# Fitting a minibinder to the loops and helices of a HEPN domain

A surface that mixes greasy and polar groups poses an awkward chemical problem. Covering its hydrocarbon is favorable, but any polar group buried along the way loses its water and needs a new partner. The site here, on a RiboL-PSP-HEPN domain-containing protein from Bacillota, was such a surface, with leucine, isoleucine and valine set among lysine, serine and asparagine.

Target sequence: MNDDEKRVLEDCNLEIQRIKNWINNNKLDSNVKFLVSYAVIKASGSIELVFKSMINTFLSQNCIDETKVFLTKNIIDNSANPSPGNIEKHLEQFDGRRKEKFSNLLKDSQDKGNLKSLVALRNDIAHGRTINSSINIVESYFKSGKKILETLEVVINDSADIL

Starting minibinder, 78 residues: RRFTATARFFPDATLSEGEQAQLVADAMDEVQAEAERQGLLSADDEEGRERVELAFFEAVTGGGNANNVESVEVEPVQ

Predicted starting complex, target first:
């Protein structure tokens, strides 16, 4: 991951820790559910920004400027929830071997299930629903999302040619 | 108690049945004490019930238990 991608993830982690600290001192506050919902949106959005950035950076190597503009408009500027399935679909569009390696590394993992659950919570919020979750669960889901981004990095960059 | 609380644990939770029971009891004691300080009503206050339920969820998922607890439910004692 480049420095901008790492900063997106660290900023999200810092916000989650601030929310966690506030909730731990205000557990019965009527605003707790809104803070948990914000944390879901921030976590899901941060993972989306980073996975799209990683794929765009990989595909933009050694291409003409017109292709870089096309990739930005089609990957960066295109909304895509960061579910494991959507990340797999992005990989499959240019490399079925990398998609299979990614899928096999995530198979039966708790991290895959956790990221799916984070996206499900995000979709509930987008449909106007109040969610019933805890900041500790959202933190766990975000950590799983970060681990999945580390798996994506391995698959994209270098070790994929050896596997 | 003004509320009864249950937690559903995942089948692969890393806690024994006794540890699950103790976790639920400790979390509910914490939340009940704070609810009493704030004068939350149990029978006629759905907002209060929801706040207690979310506080219980926060308490029971702490200490590394986020991946052990699937859901919670809190009902007022009538």

Every structure and every effect on binding described here was computed, and none was measured.

The binder's second helix initially lay across two target loops, Lys27 to Ser30 and Asn132 to Ser134. Its first helix also reached the former, while a binder loop met the target helix bearing Asn136, Ile137 and Ser140. Each candidate was made from, and compared with, the best design so far.

## p.Glu50Gln and p.Glu58Phe

With p.Glu50Gln and p.Glu58Phe, the candidate was predicted to come out far behind the starting design. In the binder's second helix, Glu50 had formed a salt bridge with target Lys33, and Glu58 had hydrogen-bonded to the backbone of target Ile135. Glutamine lacks the charge and phenylalanine the polar tip, but no reliable complex emerged to show which mattered.

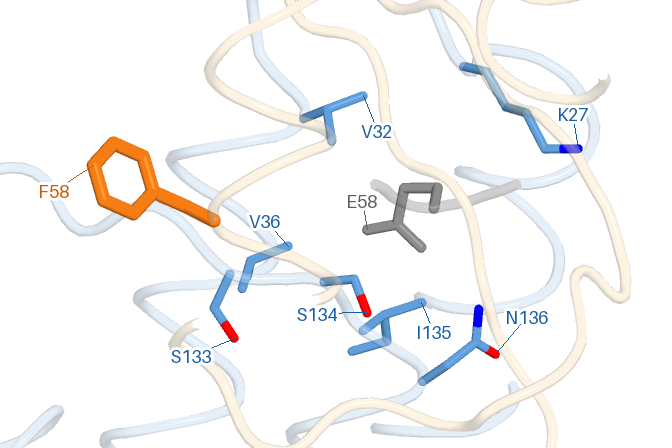
The p.Glu58Phe mutation, overlaid on the earlier pose near target Ser134, Ile135 and Asn136, with the old side chain gray, the new one orange and target residues blue. Throughout, dashed lines are the polar contacts of just the one model drawn; the text counts only contacts that most of the models share.

## p.Ala66Trp

The p.Ala66Trp mutation would probably compromise binding. Alanine in this binder loop had rested against target Asn136 and Ile137. Tryptophan kept both, reached Asn114 and hydrogen-bonded to Ser140, while binder Asn67 lost its hold on target Gln110 and Ser140. The large ring may have disturbed the loop's fit despite making extra contacts.

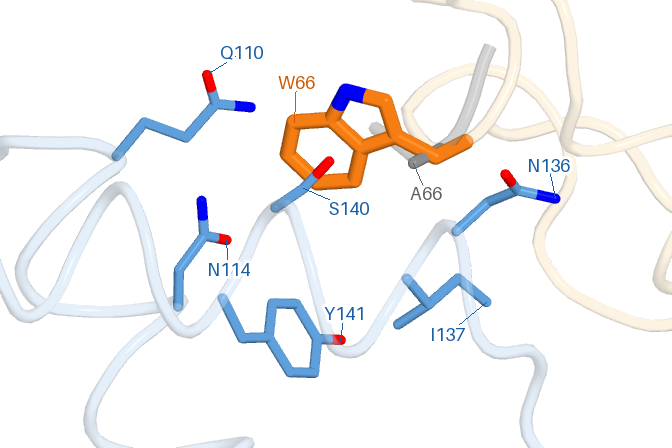
The p.Ala66Trp mutation beside target Asn114, Asn136, Ile137 and Ser140.

## p.Glu58Asn

For p.Glu58Asn, predicted affinity increased, and this became the best design so far. Like glutamate, asparagine touched target Ser134 and hydrogen-bonded to the Ile135 backbone, while its own backbone bonded to Asn136. It gave up packing against Ile23 and Ile135. Elsewhere, binder Leu54 gained target Val32, and the salt bridge from binder Glu50 disappeared. A neutral amide plausibly supplied the hydrogen bond without the cost of partly burying a charge.

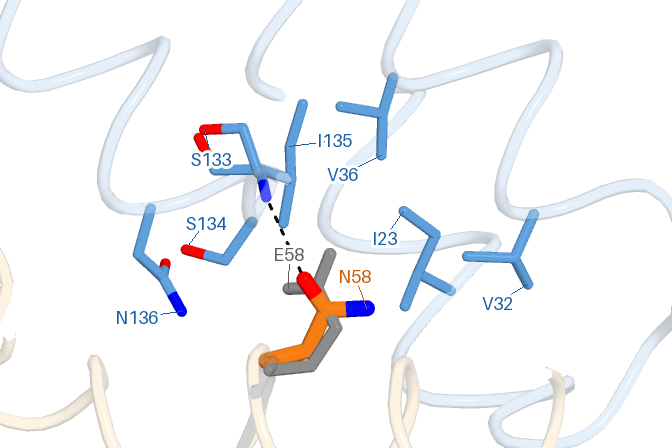
The p.Glu58Asn mutation near target Ile23, Ser134, Ile135 and Asn136.

## p.Thr61Asn

The p.Thr61Asn candidate fell into a much weaker class of predicted affinity. In the binder's second helix, threonine had hydrogen-bonded to target Ser134 and Asn136 while packing against Ser134 and Ile137. Asparagine kept the Ser134 bond but merely touched Asn136 and left Ile137, and binder Asn58 lost its backbone bond to Asn136. Threonine's pairing of hydroxyl and methyl apparently suited this mixed patch.

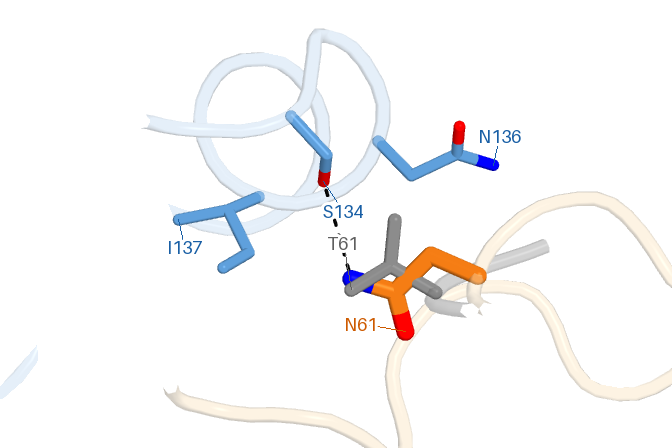
The p.Thr61Asn mutation among target Ser134, Asn136 and Ile137.

## p.Ala59Leu and p.Val72Ala

The computed verdict on p.Ala59Leu with p.Val72Ala was strongly detrimental. Neither binder Ala59, in the second helix, nor Val72, in the second strand, had consistently touched the target, and the candidate found no dependable placement. Trimming the valine might have loosened the binder's fold, but the two effects could not be separated.

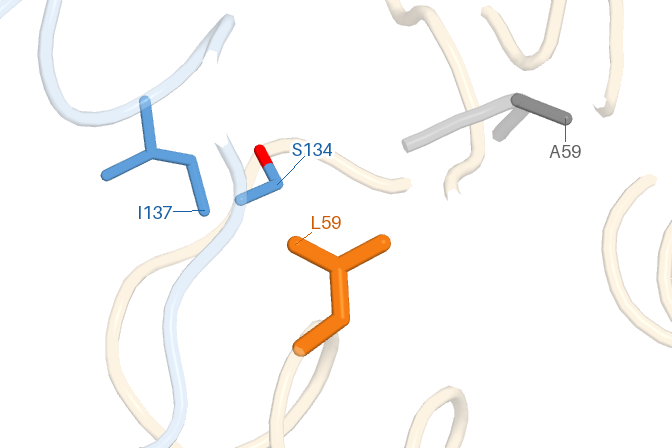
The p.Ala59Leu mutation, overlaid on the earlier pose, with target Ser134 and Ile137.

## p.Arg51Glu and p.Val52Ile

Together, p.Arg51Glu and p.Val52Ile were expected to trail the best design so far. Binder Arg51, in the second helix, had hydrogen-bonded to the backbone of target Leu28 and leaned on Ser30. Glutamate, which cannot donate to a backbone carbonyl, kept only the Ser30 contact. Binder residue 52 grazed Leu28 before and after.

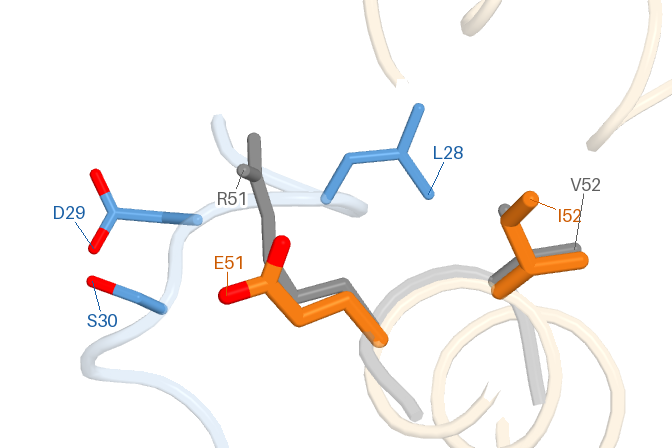
The p.Arg51Glu and p.Val52Ile mutations by target Leu28, Asp29 and Ser30.

## p.Arg51Ser

Binding would probably also suffer with p.Arg51Ser. Serine preserved the bond to the target's Leu28 backbone and touched that residue, but no longer reached Ser30. Gains elsewhere, including the restored salt bridge from binder Glu50 to target Lys33, did not compensate. Arginine's advantage may have been its ability to bond to Leu28 and cover Ser30 at once.

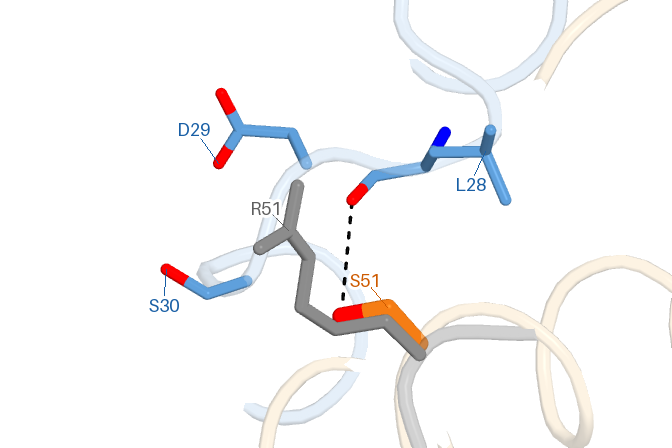
The p.Arg51Ser mutation by target Leu28, Asp29 and Ser30.

## p.Val52Ile

With p.Val52Ile alone, modelled affinity roughly matched the best design so far, and valine stayed. Either side chain only brushed target Leu28. This pointed to p.Arg51Glu as the costly member of the earlier pair.

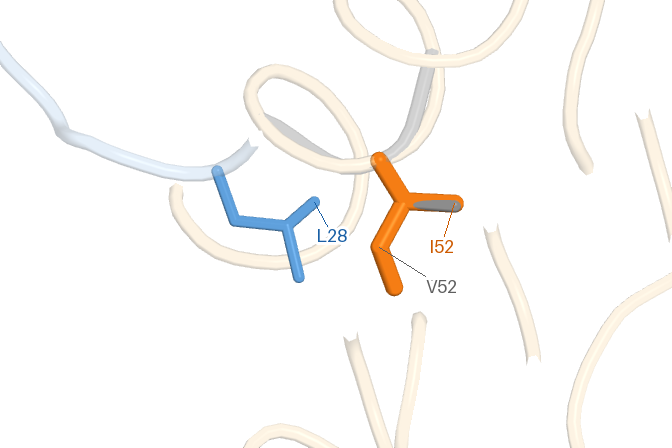
The p.Val52Ile mutation near target Leu28.

## p.Leu54Glu

Predicted affinity for p.Leu54Glu was classed as compromised. Leucine, midway along the binder's second helix, had packed against target Val32 and Lys33. Glutamate kept Val32 but lost Lys33, forming no salt bridge despite the opposite charges. Lysine has a long hydrocarbon stem, and beside valine it probably offered a better surface for leucine.

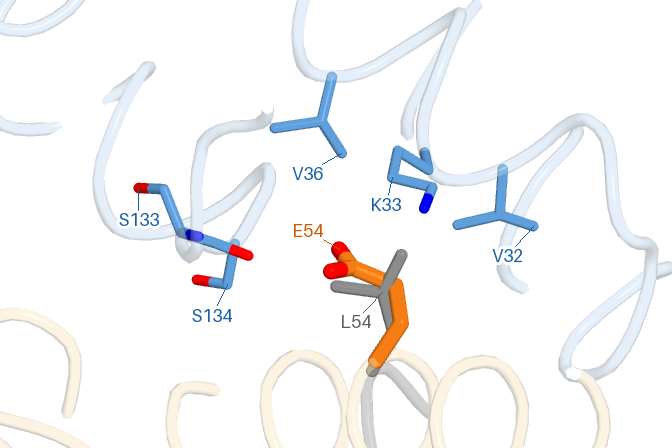
The p.Leu54Glu mutation facing target Val32 and Lys33.

## p.Glu34Ser and p.Ala55Arg

The pairing of p.Glu34Ser and p.Ala55Arg was judged highly detrimental to predicted binding. Glu34, in the binder's first helix, had lain against target Lys27 and Leu28, and Ala55, in the second, against Leu28. The candidate gave no trustworthy pose. Serine may have been too short, or arginine too bulky and positive near Lys27.

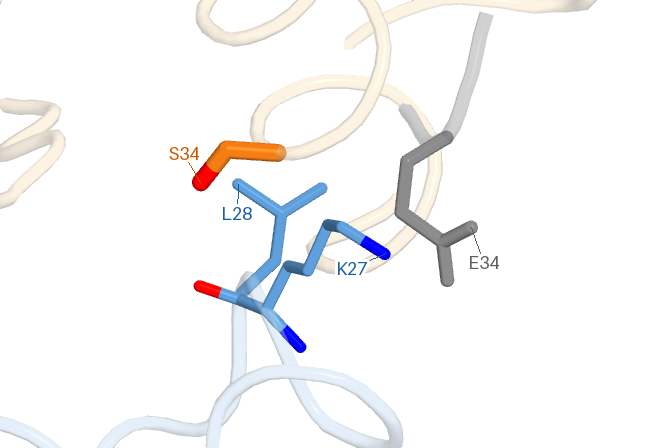
The p.Glu34Ser mutation, overlaid on the earlier pose beside target Lys27 and Leu28.

## p.Gly62Ser and p.Asn67Ser

The loop mutations p.Gly62Ser and p.Asn67Ser were predicted to finish about level with the best design so far, and were not kept. Binder residue 62 stayed at the fringe of target Asn136. Binder Ser67 lost asparagine's hydrogen bond to target Ser140 and only skimmed Gln110, suggesting that those contacts contributed little.

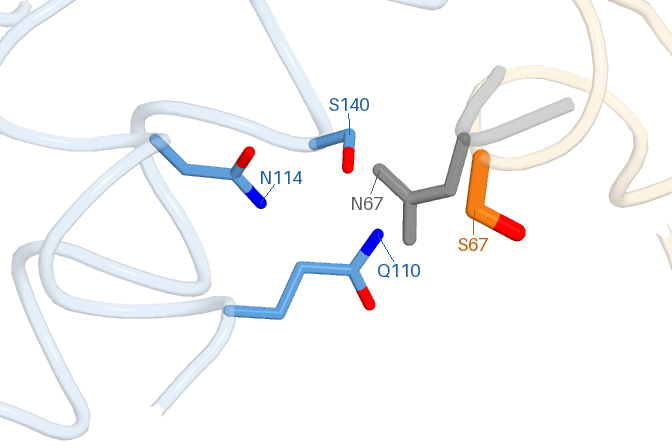
The p.Asn67Ser mutation near target Gln110, Asn114 and Ser140.

## p.Asn58Met

The p.Asn58Met mutation would probably weaken binding severely. Methionine packed against target Ile23 and Ile135 and kept the main-chain bond to Asn136, but lost the Ser134 contact and the hydrogen bond to the Ile135 backbone. Greasy contact seemed a poor substitute for satisfying that polar group.

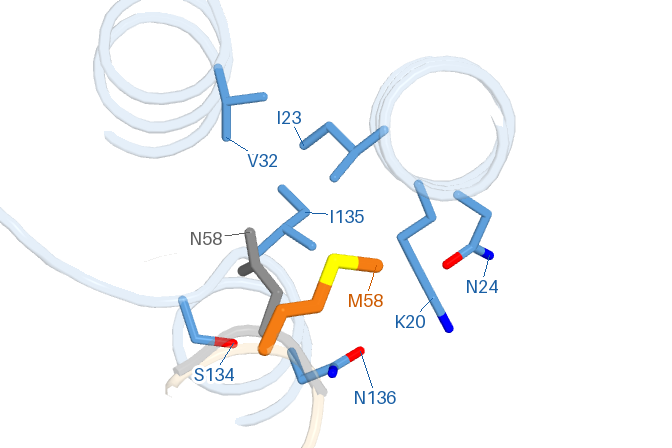
The p.Asn58Met mutation near target Ile23, Ser134, Ile135 and Asn136.

## p.Asn58Ser

Computed affinity also dropped sharply with p.Asn58Ser. Only the residue's main-chain bond to target Asn136 survived, and binder Thr61 stopped packing against target Ser134. Serine was polar but presumably too short to reach the Ile135 backbone, as glutamate and asparagine both had.

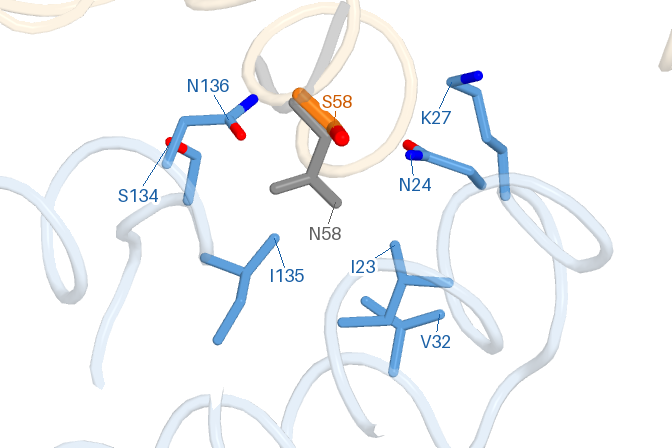
The p.Asn58Ser mutation near target Ser134, Ile135 and Asn136.

## p.Gly62Glu

For p.Gly62Glu, predicted affinity was essentially unaltered, and glycine was retained. Both residues made only glancing contact with target Asn136, so this binder loop position probably left the new charge in water.

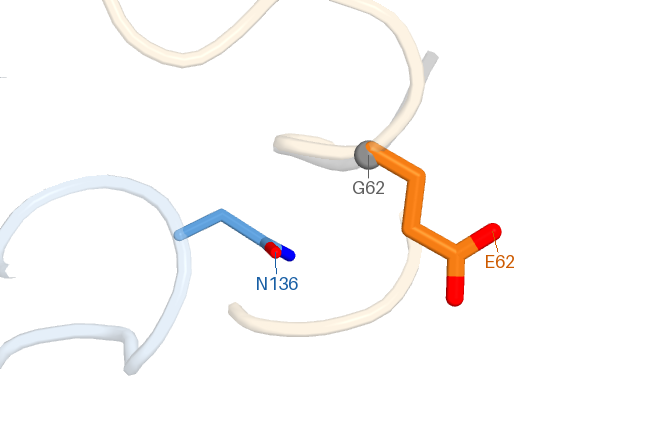
The p.Gly62Glu mutation near target Asn136.

## p.Val52Leu and p.Phe57Met

The prediction for p.Val52Leu with p.Phe57Met was unfavorable. Binder residue 52 remained marginal to target Leu28. Binder Phe57, in the second helix, had spread across target Asn132, Ser133, Ser134 and Ile137, whereas methionine held only Ser134 and Ile137. Losing the broad ring was the likelier cause, although neither mutation was tried alone.

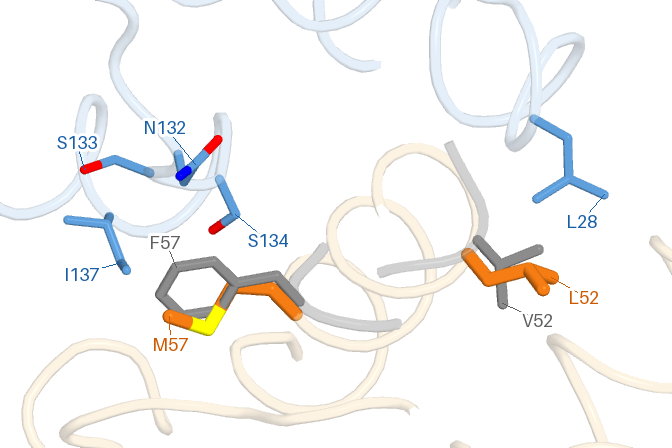
The p.Phe57Met and p.Val52Leu mutations with target Leu28, Asn132, Ser133, Ser134 and Ile137.

## p.Gly48Val and p.Ala59Leu

Combining p.Gly48Val with p.Ala59Leu was predicted to put the candidate ahead, and it became the best design so far. Binder Leu59 reached target Lys27, which alanine had not. Binder Ala55 also regained Lys27 as Glu34 lost it, and binder Asn58 picked up target Ile23.

Position 48 made no lasting target contact either way, though replacing flexible glycine may have steadied the second helix. Neither mutation could be credited alone, but leucine's presence here cast suspicion on p.Val72Ala in the earlier pairing.

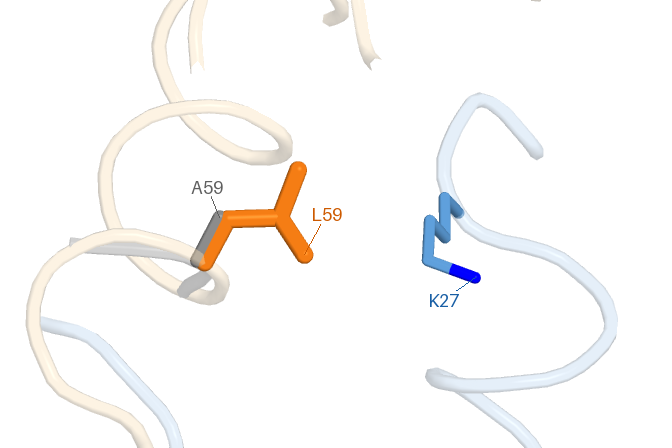
The p.Ala59Leu mutation beside target Lys27.

## p.Glu50Leu and p.Leu59Tyr

With p.Glu50Leu and p.Leu59Tyr, binding would probably be badly compromised. Binder residue 50 hardly met target Lys33 before or after, while Tyr59 retained only a trace of leucine's contact with target Lys27. The rigid ring may have fitted poorly, but these modest contact changes did not explain so large a drop.

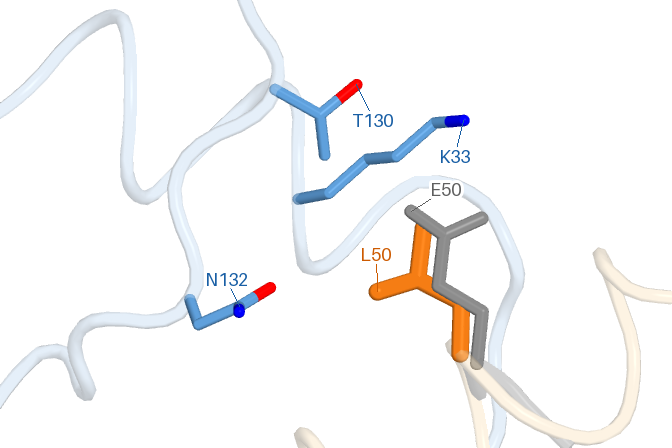
The p.Glu50Leu mutation near target Lys33, Thr130 and Asn132.

## p.Glu53Met and p.Ala66Glu

Predicted affinity decreased steeply with p.Glu53Met and p.Ala66Glu, and no convincing complex formed. Binder Glu53, in the second helix, had only skirted target Asn132, while binder Ala66 had sat against target Asn136 and Ile137. A larger, charged residue beside that isoleucine was a plausible but unproven cause.

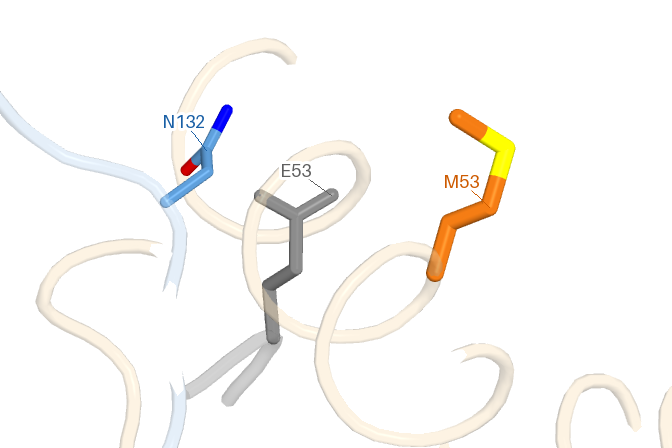
The p.Glu53Met mutation, overlaid on the earlier pose near target Asn132.

## The final design

The best design overall carried p.Gly48Val, p.Glu58Asn and p.Ala59Leu. It was predicted to bind far better than the starting design, with a confidently modelled interface.

Final sequence: RRFTATARFFPDATLSEGEQAQLVADAMDEVQAEAERQGLLSADDEEVRERVELAFFNLVTGGGNANNVESVEVEPVQ

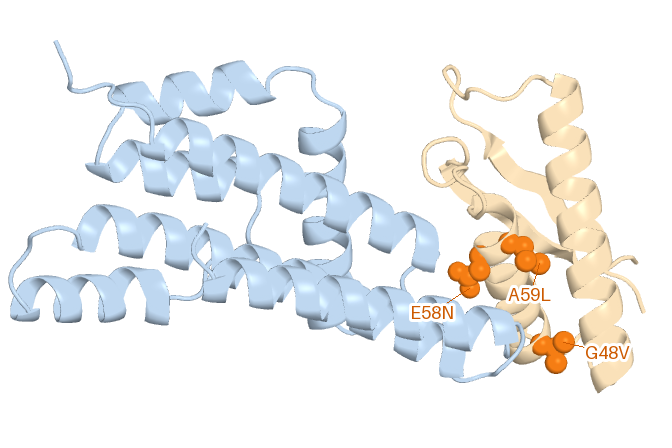
The final complex, with the target pale blue, the binder pale orange and the side chains that differ from the start as orange spheres.

## What this target wants

The predictions favored precise polar contacts from the binder's second helix to the target stretch from Ser134 to Ile137. Binder position 58 did best with a neutral amide that reached the Ile135 backbone, and position 61 with threonine's hydroxyl and methyl. Beside them, the favored design kept an aromatic ring at 57 and a small alanine at 66.

Across the site, the predictions preferred binder Arg51 against target Leu28 and Ser30, and hydrophobic Leu54 against target Val32 and Lys33. Binder Glu30 formed a salt bridge with target Lys27, while Glu34, Leu40 and Ala55 surrounded target Leu28. Leucine at binder position 59 added contact with Lys27, though its benefit was seen only together with Val48.

Binder positions 52, 62 and 67 appeared tolerant of the modest changes tried. The predictions argued against methionine or serine at 58, asparagine at 61, glutamate at 54, tryptophan at 66 and shortening Arg51. Extra contacts did not reliably raise predicted affinity, and side chains that matched both the reach and the polarity of their patch tended to fare best.